# Side-chain recognition in a minibinder designed against CzcR

The target was the transcriptional activator protein CzcR from an unclassified Halodesulfovibrio, possibly a single domain of it, with this sequence: MPTGAEGHTAFCSGFSFWRPAGVRNVYPEEYGMRKRILVVEDDPNVLEYMINFLQSGDYDAVGAQNGNTALNLASGTPFDLITLNMEMRNDSGAVVYKQLASGNYNRETPFIFVGGPKEIHQAIPNAVATVTKPFDPDRMLTIIRQTLGE

The starting design was a minibinder of 72 residues: PSPWQEIFREQYDEVARIAENRPEHREQAESVMALIREALDRLENHSPDDPRTRKAVSDAALDTYALFQAAR

Predicted structure:
């Protein structure tokens, strides 16, 4: 476990809970500090694109190709933001939203809707935007950064 | 007044036509009509920012969209 010069056992990059006195963190845990985004999208090509795009923007992006997978992921993991395709072929976006937002881990999680009626997010307390398809990646990133306080 | 009052009044008419003319969607459409009536009643009698009013509006909006997706 690497530590600073003055230390006791440190809980730094090896995740030890000892911290050296007076030593700054030399091995930041950068991966664990990234915001986590769930992307719900049934088209595998669009999903892959969105994951890569968000990861390039320094987010920890997780994909779900359908409502059941999204619910399984969200039932055990708090996300910082969820993007939801409202126009999936085999899932009602409205139903998936209600399932995700009613769970213990994501009640207050902000949503961005992709597709669906332009104004529907105005009716939904934790929905921050609706973006049309095809969406503009730069606009999507702007909305995400504004939502996350970045 | 909330813009959702006008939206729901227009949506109510379309949902009612579905209930009348599409037997395969009638039960869902009648459920949505009840949600819209509750949302309109709350919008008329309470602040749009009241939590129960916001829930009524969101439930009606979401379930109306789900019906329109199913009926297309």
């Amino acid at each position: 476990m690497p530590t600073g010069a003055e230390g006791h056992t440190a809980f730094c990059s090896g995740f030890s809970f000892w911290r050296p006195a007076g030593v700054r963190n030399v091995y930041p845990e950068e991966y664990g500090m990234r915001k986590r985004i769930l992307v719900v999208e049934d088209d595998p090509n669009v999903l892959e694109y969105m994951i890569n795009f968000l990861q390039s923007g320094d987010y920890d992006a997780v994909g779900a190709q359908n409502g059941n997978t999204a619910l399984n992921l969200a039932s055990g993991t708090p996300f910082d933001l969820i993007t939801l395709n409202m126009e999936m072929r085999n899932d009602s976006g409205a139903v998936v939203y209600k399932q995700l937002a009613s769970g213990n881990y994501n009640r207050e999680t902000p949503f961005i809707f992709v597709g669906g009626p332009k104004e529907i997010h105005q009716a939904i307390p934790n929905a921050v935007a609706t973006v049309t398809k095809p969406f503009d990646p730069d606009r999507m990133l702007t909305i995400i950064r504004q939502t996350l306080g970045e | 007044p909330s813009p959702w009052q006008e939206i729901f009044r227009e949506q109510y008419d379309e949902v009612a036509r579905i209930a009348e003319n599409r037997p395969e969607h009638r039960e869902q459409a009648e459920s949505v009509m009840a949600l819209i009536r509750e949302a309109l009643d709350r919008l008329e009698n309470h602040s749009p920012d009241d939590p129960r009013t916001r829930k009524a509006v969101s439930d009606a909006a979401l379930d109306t969209y789900a019906l329109f997706q199913a009926a297309r």

All structures and changes in binding described here were computed, and none was measured.

## The site

The starting binder met the target mainly through its third helix. Binder Leu62 lay against target Ala94, Tyr97, Lys98 and Ile124, and its neighbor Asp63 formed a salt bridge with Lys98. Earlier in that helix, Arg54, Val57 and Ser58 rested on target Pro125, Ala123 and Ile124, respectively. Farther along, Tyr65 reached toward target Pro117 and Ile120, and both Tyr65 and Gln69 hydrogen-bonded to the backbone of target Met86. Trp4, from the binder's first helix, covered target Ile120 and Ala123.

Each trial altered the best design so far, called the incumbent, and was compared with it. Replacements always refer to binder residues.

## Trial 1: Ser58Leu

Leucine replaced the small serine in helix 3 that lay against target Ile124. The variant was expected to be a much weaker binder, and no reliable model of its complex emerged. A hydrophobic side chain might seem a natural partner for isoleucine, but the helix probably approached too closely here to admit one so large.

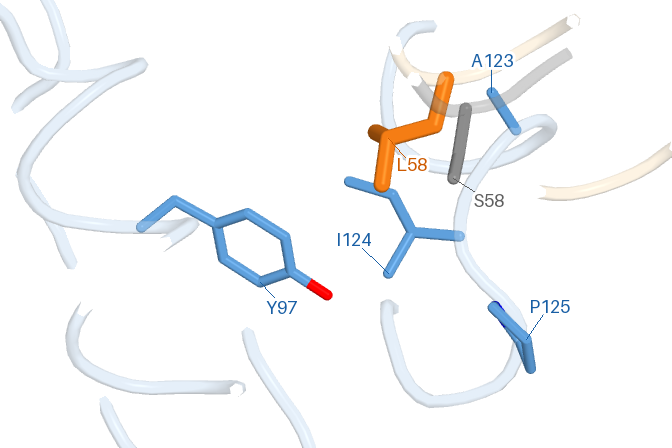
Ser58Leu beside target Tyr97, Ala123, Ile124 and Pro125, with the old side chain in gray, the new one in orange and target residues in blue. Only one of the repeated predictions is pictured each time, with dashes for its possible hydrogen bonds; some don't hold up in repeat predictions, and the text doesn't count them.

## Trial 2: Val57Ala

Val57, in helix 3, rested on target Ala123. Shortening it to alanine was computed to be unfavorable. Ala57 only grazed Ala123, suggesting that useful nonpolar contact had been lost. A salt bridge appeared between binder Asp59 and target Lys98 without making up the difference.

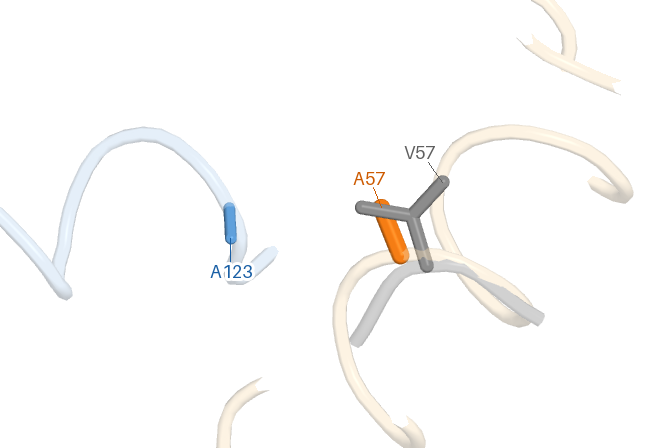
Val57Ala and target Ala123.

## Trial 3: Val57Lys, Ser58Thr, Tyr65Trp and Ala66Arg

These replacements all enlarged residues of helix 3. Val57 and Ser58 had touched target Ala123 and Ile124, while Ala66 had brushed Ser92 and Ala94. Tyr65 had hydrogen-bonded to target Met86 and lain against it, Gly116, Pro117 and Ile120.

The combination underperformed badly in silico, and its placement on the target was uncertain. Crowding and new positive charge were both plausible causes, but no single replacement could be blamed from this trial.

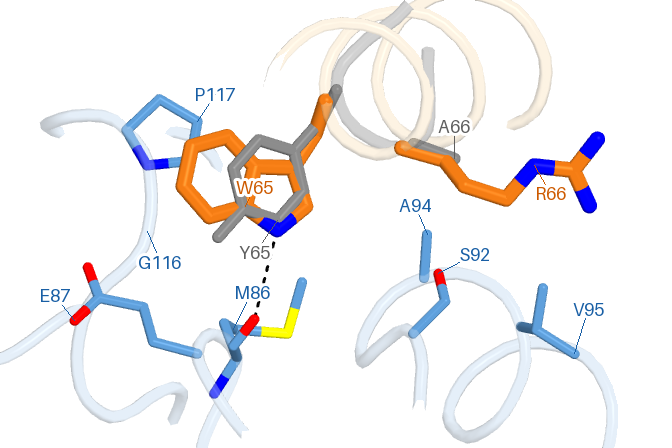
Tyr65Trp and Ala66Arg among target Met86, Ser92, Ala94, Pro117 and nearby residues.

## Trial 4: Gln69His

Gln69, late in helix 3, made a hydrogen bond to the backbone of target Met86. Histidine in its place was predicted to be deleterious. The bond disappeared, and the ring made only glancing contact with target Glu87 and Met88, although the Asp59 salt bridge to Lys98 appeared again. Histidine can form hydrogen bonds, but its shorter, stiffer side chain apparently found no suitable partner.

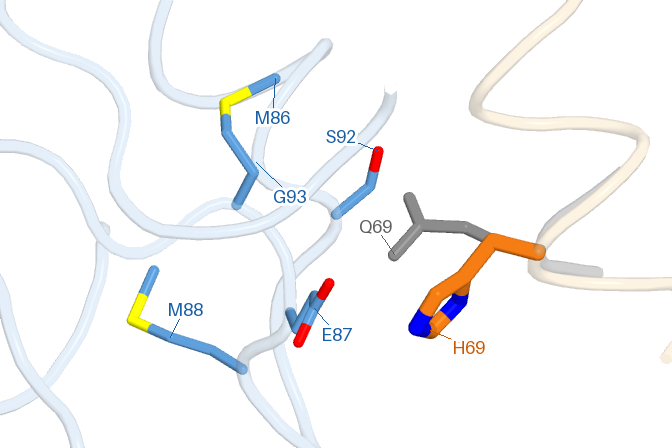
Gln69His near target Met86, Glu87, Met88, Ser92 and Gly93.

## Trial 5: Ile7Val, Arg54Ala, Tyr65Glu and Ala66Gly

Ile7, in helix 1, had lightly touched target Glu119. In helix 3, Arg54 had leaned on target Pro125, Tyr65 had spanned the surface from Met86 to Ile120, and Ala66 had skimmed Ser92 and Ala94.

Together the replacements were computed to be strongly unfavorable, leaving no dependable bound arrangement. Every side chain had become smaller, and glycine tends to destabilize helices, but the individual effects could not be separated.

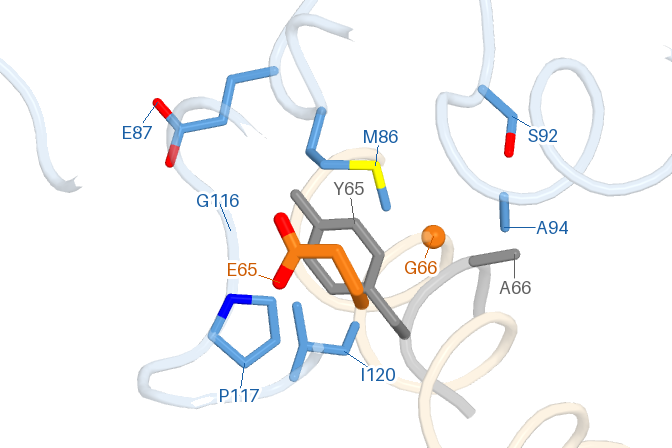
Tyr65Glu and Ala66Gly with target residues including Met86, Ser92, Ala94, Pro117 and Ile120.

## Trial 6: Ala66Arg

Here the alanine in marginal contact with target Ser92 and Ala94 was the only residue changed. The arginine variant was expected to be a far weaker binder and could not be placed with confidence. Slight contact need not mean spare room: the methyl group may have faced a gap too narrow for arginine. This replacement alone could have accounted for the result of trial 3.

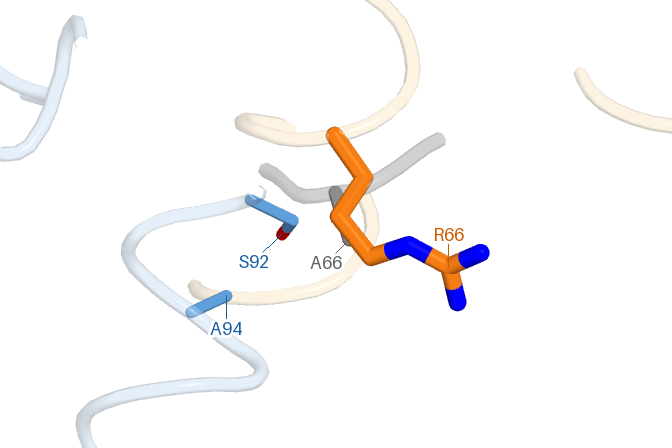
Ala66Arg opposite target Ser92 and Ala94.

## Trial 7: Arg54Tyr

Arg54 lay against Pro125, in a target loop. With tyrosine there, the design underperformed in silico. Tyr54 still touched Pro125, as aromatic rings often do with proline, and binder Asp59 gained its salt bridge to target Lys98. These contacts did not explain the decline.

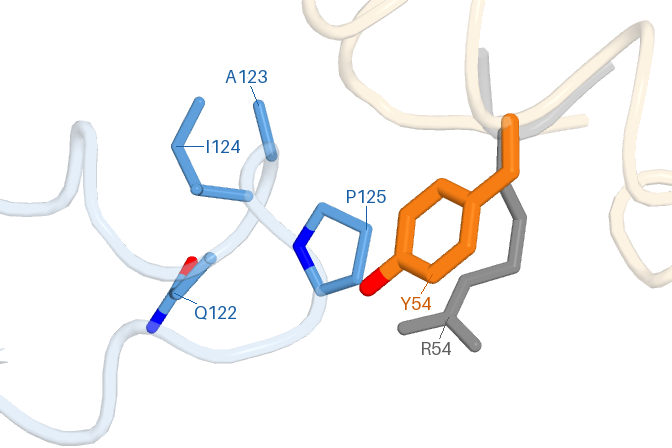
Arg54Tyr alongside target Gln122, Ala123, Ile124 and Pro125.

## Trial 8: Asp59Glu

Asp59, in helix 3, only just reached target Lys98. Lengthening it to glutamate was predicted to be neutral, and the replacement was not retained. Glu59 did form a salt bridge with Lys98. That lysine already had a partner in binder Asp63, so another may have added little.

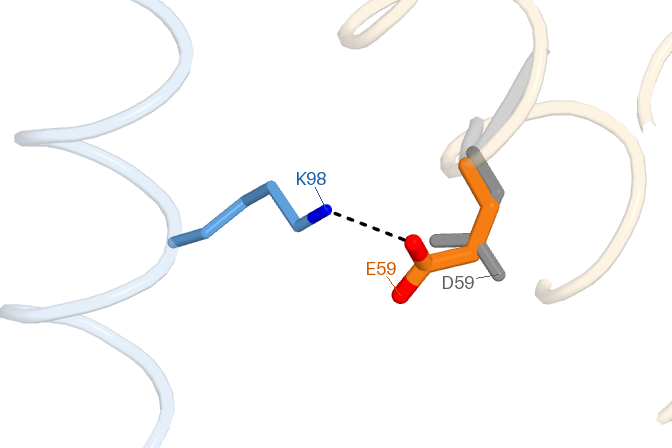
Asp59Glu and target Lys98.

## Trial 9: Ala66Phe

Phenylalanine replaced the alanine that brushed target Ser92 and Ala94. The change was computed to be highly unfavorable, even though the ring lay against target Ser92 and Val95. Taken with the arginine variant, this suggested a problem of size, since charged and nonpolar bulk both fared poorly.

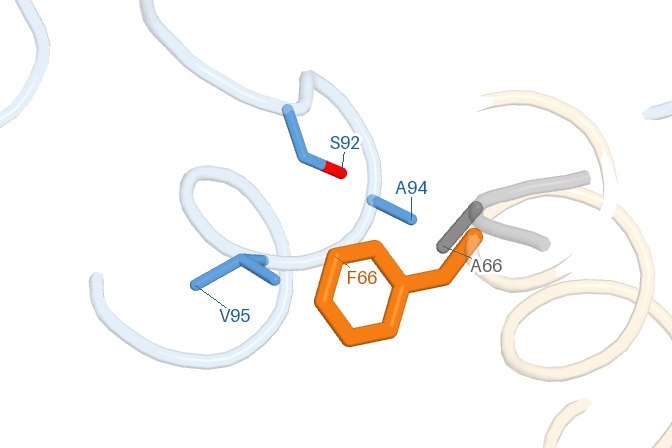
Ala66Phe beside target Ser92, Ala94 and Val95.

## Trial 10: Ala61Gly, Leu62Val, Asp63Glu and Ala66Leu

These replacements fell in the middle of helix 3. Leu62 had nestled among target Ala94, Tyr97, Lys98 and Ile124, and Asp63 had paired with Lys98. Ala61 had lightly touched target Ile120 and Ala123, as Ala66 had Ser92 and Ala94.

The variant was expected to be a much weaker binder, and it was modelled in a different position. Gly61 grazed target Leu73, Val62 met Leu73 and Thr77, Glu63 paired with Arg36, and Leu66 lay on the target's Asp60 and Val62. Shrinking the central leucine while enlarging position 66 may have spoiled the original fit.

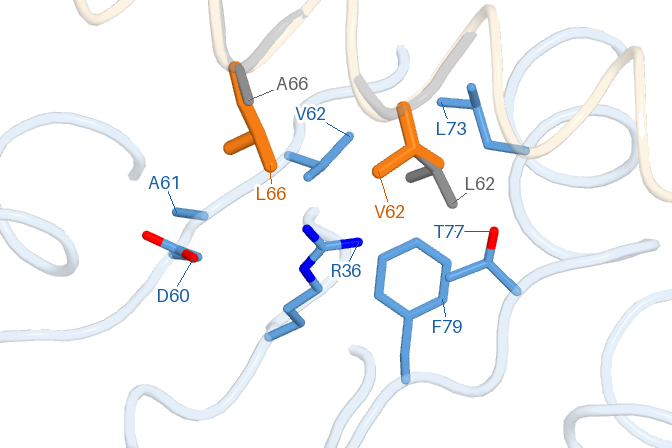
Leu62Val and Ala66Leu, with the old binder laid onto the new pose, near target residues including Arg36, Asp60, Val62, Leu73 and Thr77.

## Trial 11: Arg54Lys, Tyr65Gln, Ala66Leu and Gln69Ala

In the incumbent, Arg54 touched target Pro125 and Ala66 sat near Ser92 and Ala94. Tyr65 and Gln69 both hydrogen-bonded to the target's Met86 backbone.

The set was predicted to be severely deleterious, and no trustworthy complex was obtained. Alanine could not keep the side-chain hydrogen bond at position 69, and position 66 had again been enlarged, but neither effect was isolated.

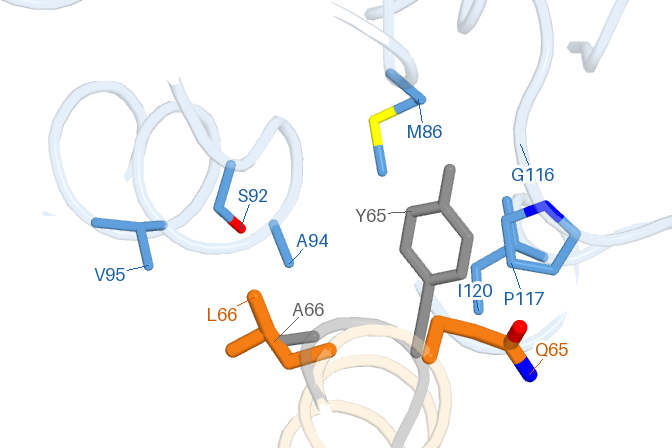
Tyr65Gln and Ala66Leu near target Met86, Ser92, Ala94, Val95, Gly116, Pro117 and Ile120.

## Trial 12: Ser58Trp

The serine against target Ile124 was exchanged for tryptophan. This design fell far short of the incumbent in silico and lacked a well-defined binding mode. As with leucine, the likely difficulty was too much volume at a point of close approach.

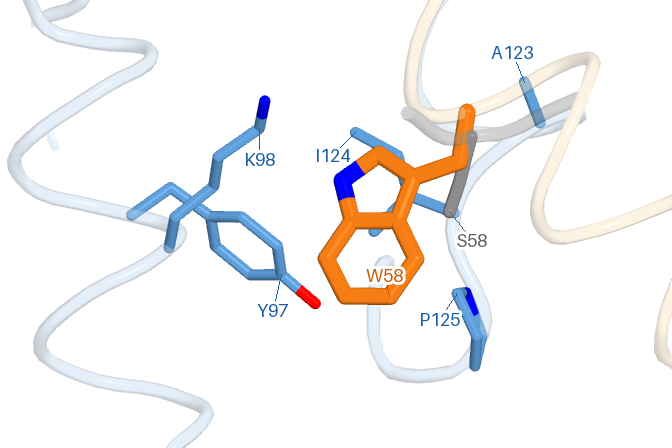
Ser58Trp amid target Tyr97, Lys98, Ala123, Ile124 and Pro125.

## Trial 13: Asp59Trp

Tryptophan replaced the aspartate that lay just within reach of target Lys98. The replacement was computed to be unfavorable, although the indole rested on the lysine. Since glutamate had been tolerated, a negative charge may have suited this neighborhood better than a large ring. The starting design remained the incumbent.

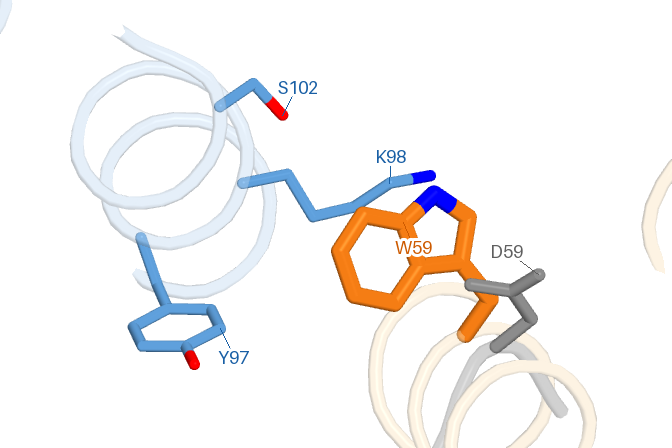
Asp59Trp with target Tyr97, Lys98 and Ser102.

## Trial 14: Gln69Trp

Tryptophan replaced the glutamine that hydrogen-bonded to the backbone of target Met86. The variant was expected to be a stronger binder and became the incumbent.

Trp69 hydrogen-bonded to the backbone of target Met88 and spread across Asn90, Asp91 and Ser92 in the same loop. Binder Arg72 also gained a hydrogen bond to the backbone of target Arg89, and Tyr65 gained contact with target Ala94. The indole probably suited this loop because it combined a hydrogen-bond donor with a broad, flat face, reaching where the smaller histidine had not.

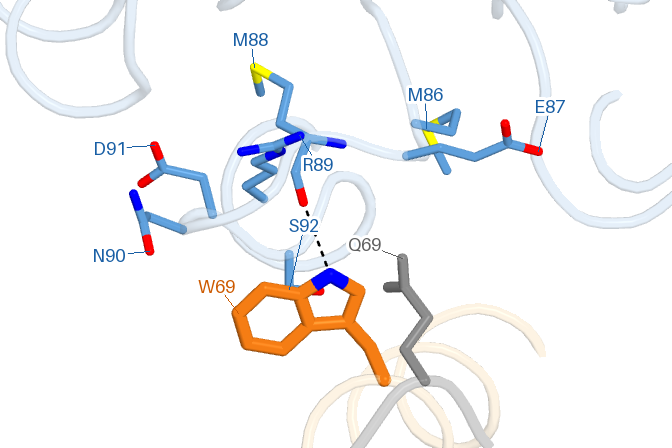
Gln69Trp beside the target segment from Met86 to Ser92.

## Trial 15: Tyr65Glu

In the Trp69 incumbent, Tyr65 hydrogen-bonded to the backbone of target Met86 and touched Met86, Ala94 and Pro117. The glutamate variant outperformed it in silico and was carried forward.

Glu65 gave up Met86 and lay against target Ala94, Pro117 and Ile120, presumably through its methylene groups. No salt bridge appeared, and the contacts offered no clear reason for the gain. The same replacement had been part of the poorly performing set in trial 5, showing that a combination says little about any one member.

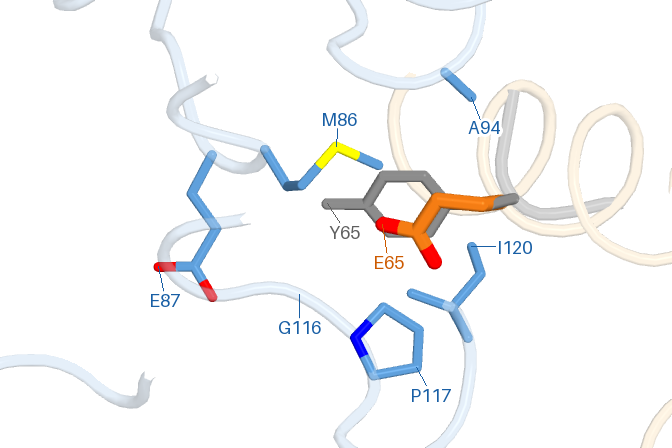
Tyr65Glu among target Met86, Glu87, Ala94, Gly116, Pro117 and Ile120.

## Trial 16: Ser58Asp

Ser58 now made only light contact with target Ala123, Ile124 and Pro125. Aspartate was predicted to be strongly deleterious. It rested on Pro125 without forming a salt bridge. Besides adding bulk, it probably incurred the cost of partly removing a carboxylate from water on a nonpolar surface.

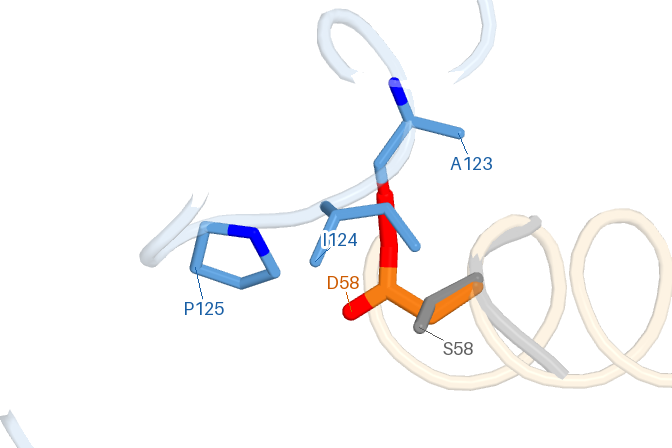
Ser58Asp facing target Ala123, Ile124 and Pro125.

## Trial 17: Ser58Ala

The same serine, skimming target Ala123, Ile124 and Pro125, was trimmed to alanine. The change was predicted to be neutral, so the incumbent kept serine. Ala58 still brushed Ala123 and Ile124. Small size, more than the hydroxyl group, seemed to be what this position required.

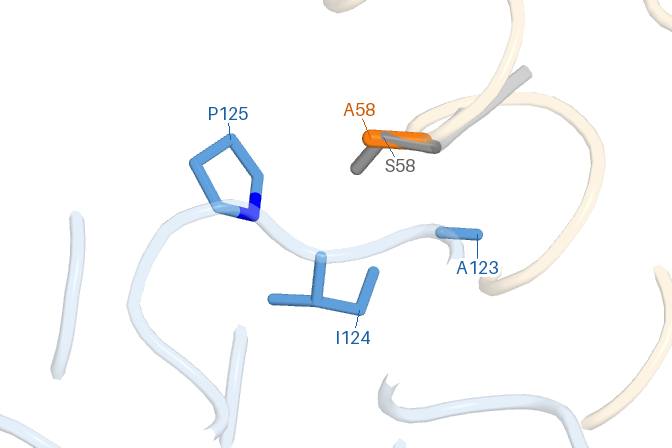
Ser58Ala next to target Ala123, Ile124 and Pro125.

## Trial 18: Pro3Arg, Trp4Arg, Arg17Glu and Ala61Val

In helix 1, Pro3 and Arg17 had no persistent target contact, whereas Trp4 covered target Glu119, Ile120 and Ala123. Ala61, in helix 3, just reached Ile120 and Ala123.

The combination was computed to be favorable and became the incumbent. Val61 fitted against target Ile120, Ala123 and Ile124, while Arg4 only grazed Ala123, and Arg3 and Glu17 made no steady contact. Binder Ser58 settled onto target Ile124 and Pro125, and Val57 lost its contact with Ala123. Valine may have taken over the hydrophobic patch from Trp4 and Val57, but it was not tested alone and could not be given sole credit.

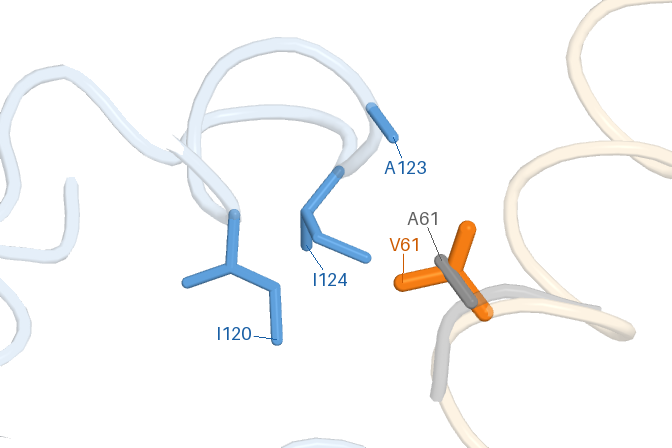
Ala61Val with target Ile120, Ala123 and Ile124.

## The resulting design

The best design overall came from trial 18 and carried Pro3Arg, Trp4Arg, Arg17Glu, Ala61Val, Tyr65Glu and Gln69Trp. It was expected to be a much stronger binder than the starting design, and its interface was modelled with confidence.

Its sequence was: PSRRQEIFREQYDEVAEIAENRPEHREQAESVMALIREALDRLENHSPDDPRTRKAVSDAVLDTEALFWAAR

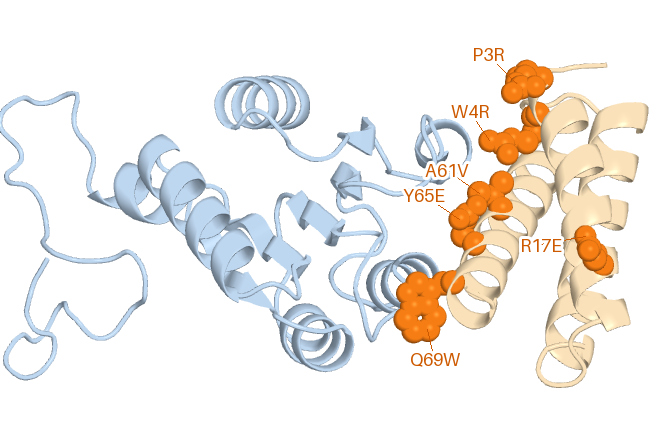
The whole final complex, with the target in pale blue, the binder in pale orange and side chains that differ from the start as orange spheres.

## What the target wants from a binder

The predictions favored a closely fitted helix with a nonpolar center. Binder Leu62 lay among target Ala94, Tyr97, Lys98 and Ile124, Val61 covered Ile120, Ala123 and Ile124, and Asp63 supplied an acidic partner for Lys98. These roles were inferred from the modelled contacts, since none of the three positions was varied alone.

Toward the end of the helix, the predictions favored tryptophan at position 69, which in the final model covered target Asn90 to Ser92 and hydrogen-bonded to the backbone at Met88 and Asp91. Binder Arg72 added a bond to the backbone of target Arg89. With Trp69 present, glutamate was preferred to tyrosine at position 65, against target Pro117 and Ile120.

Small residues were favored at two apparently tight spots: serine or alanine at position 58, and alanine at position 66. The predictions argued most strongly against bulk or charge at either one. They also disfavored tyrosine at 54, alanine at 57, tryptophan at 59 and histidine at 69 in the starting design, and offered no reward for a second salt bridge to target Lys98.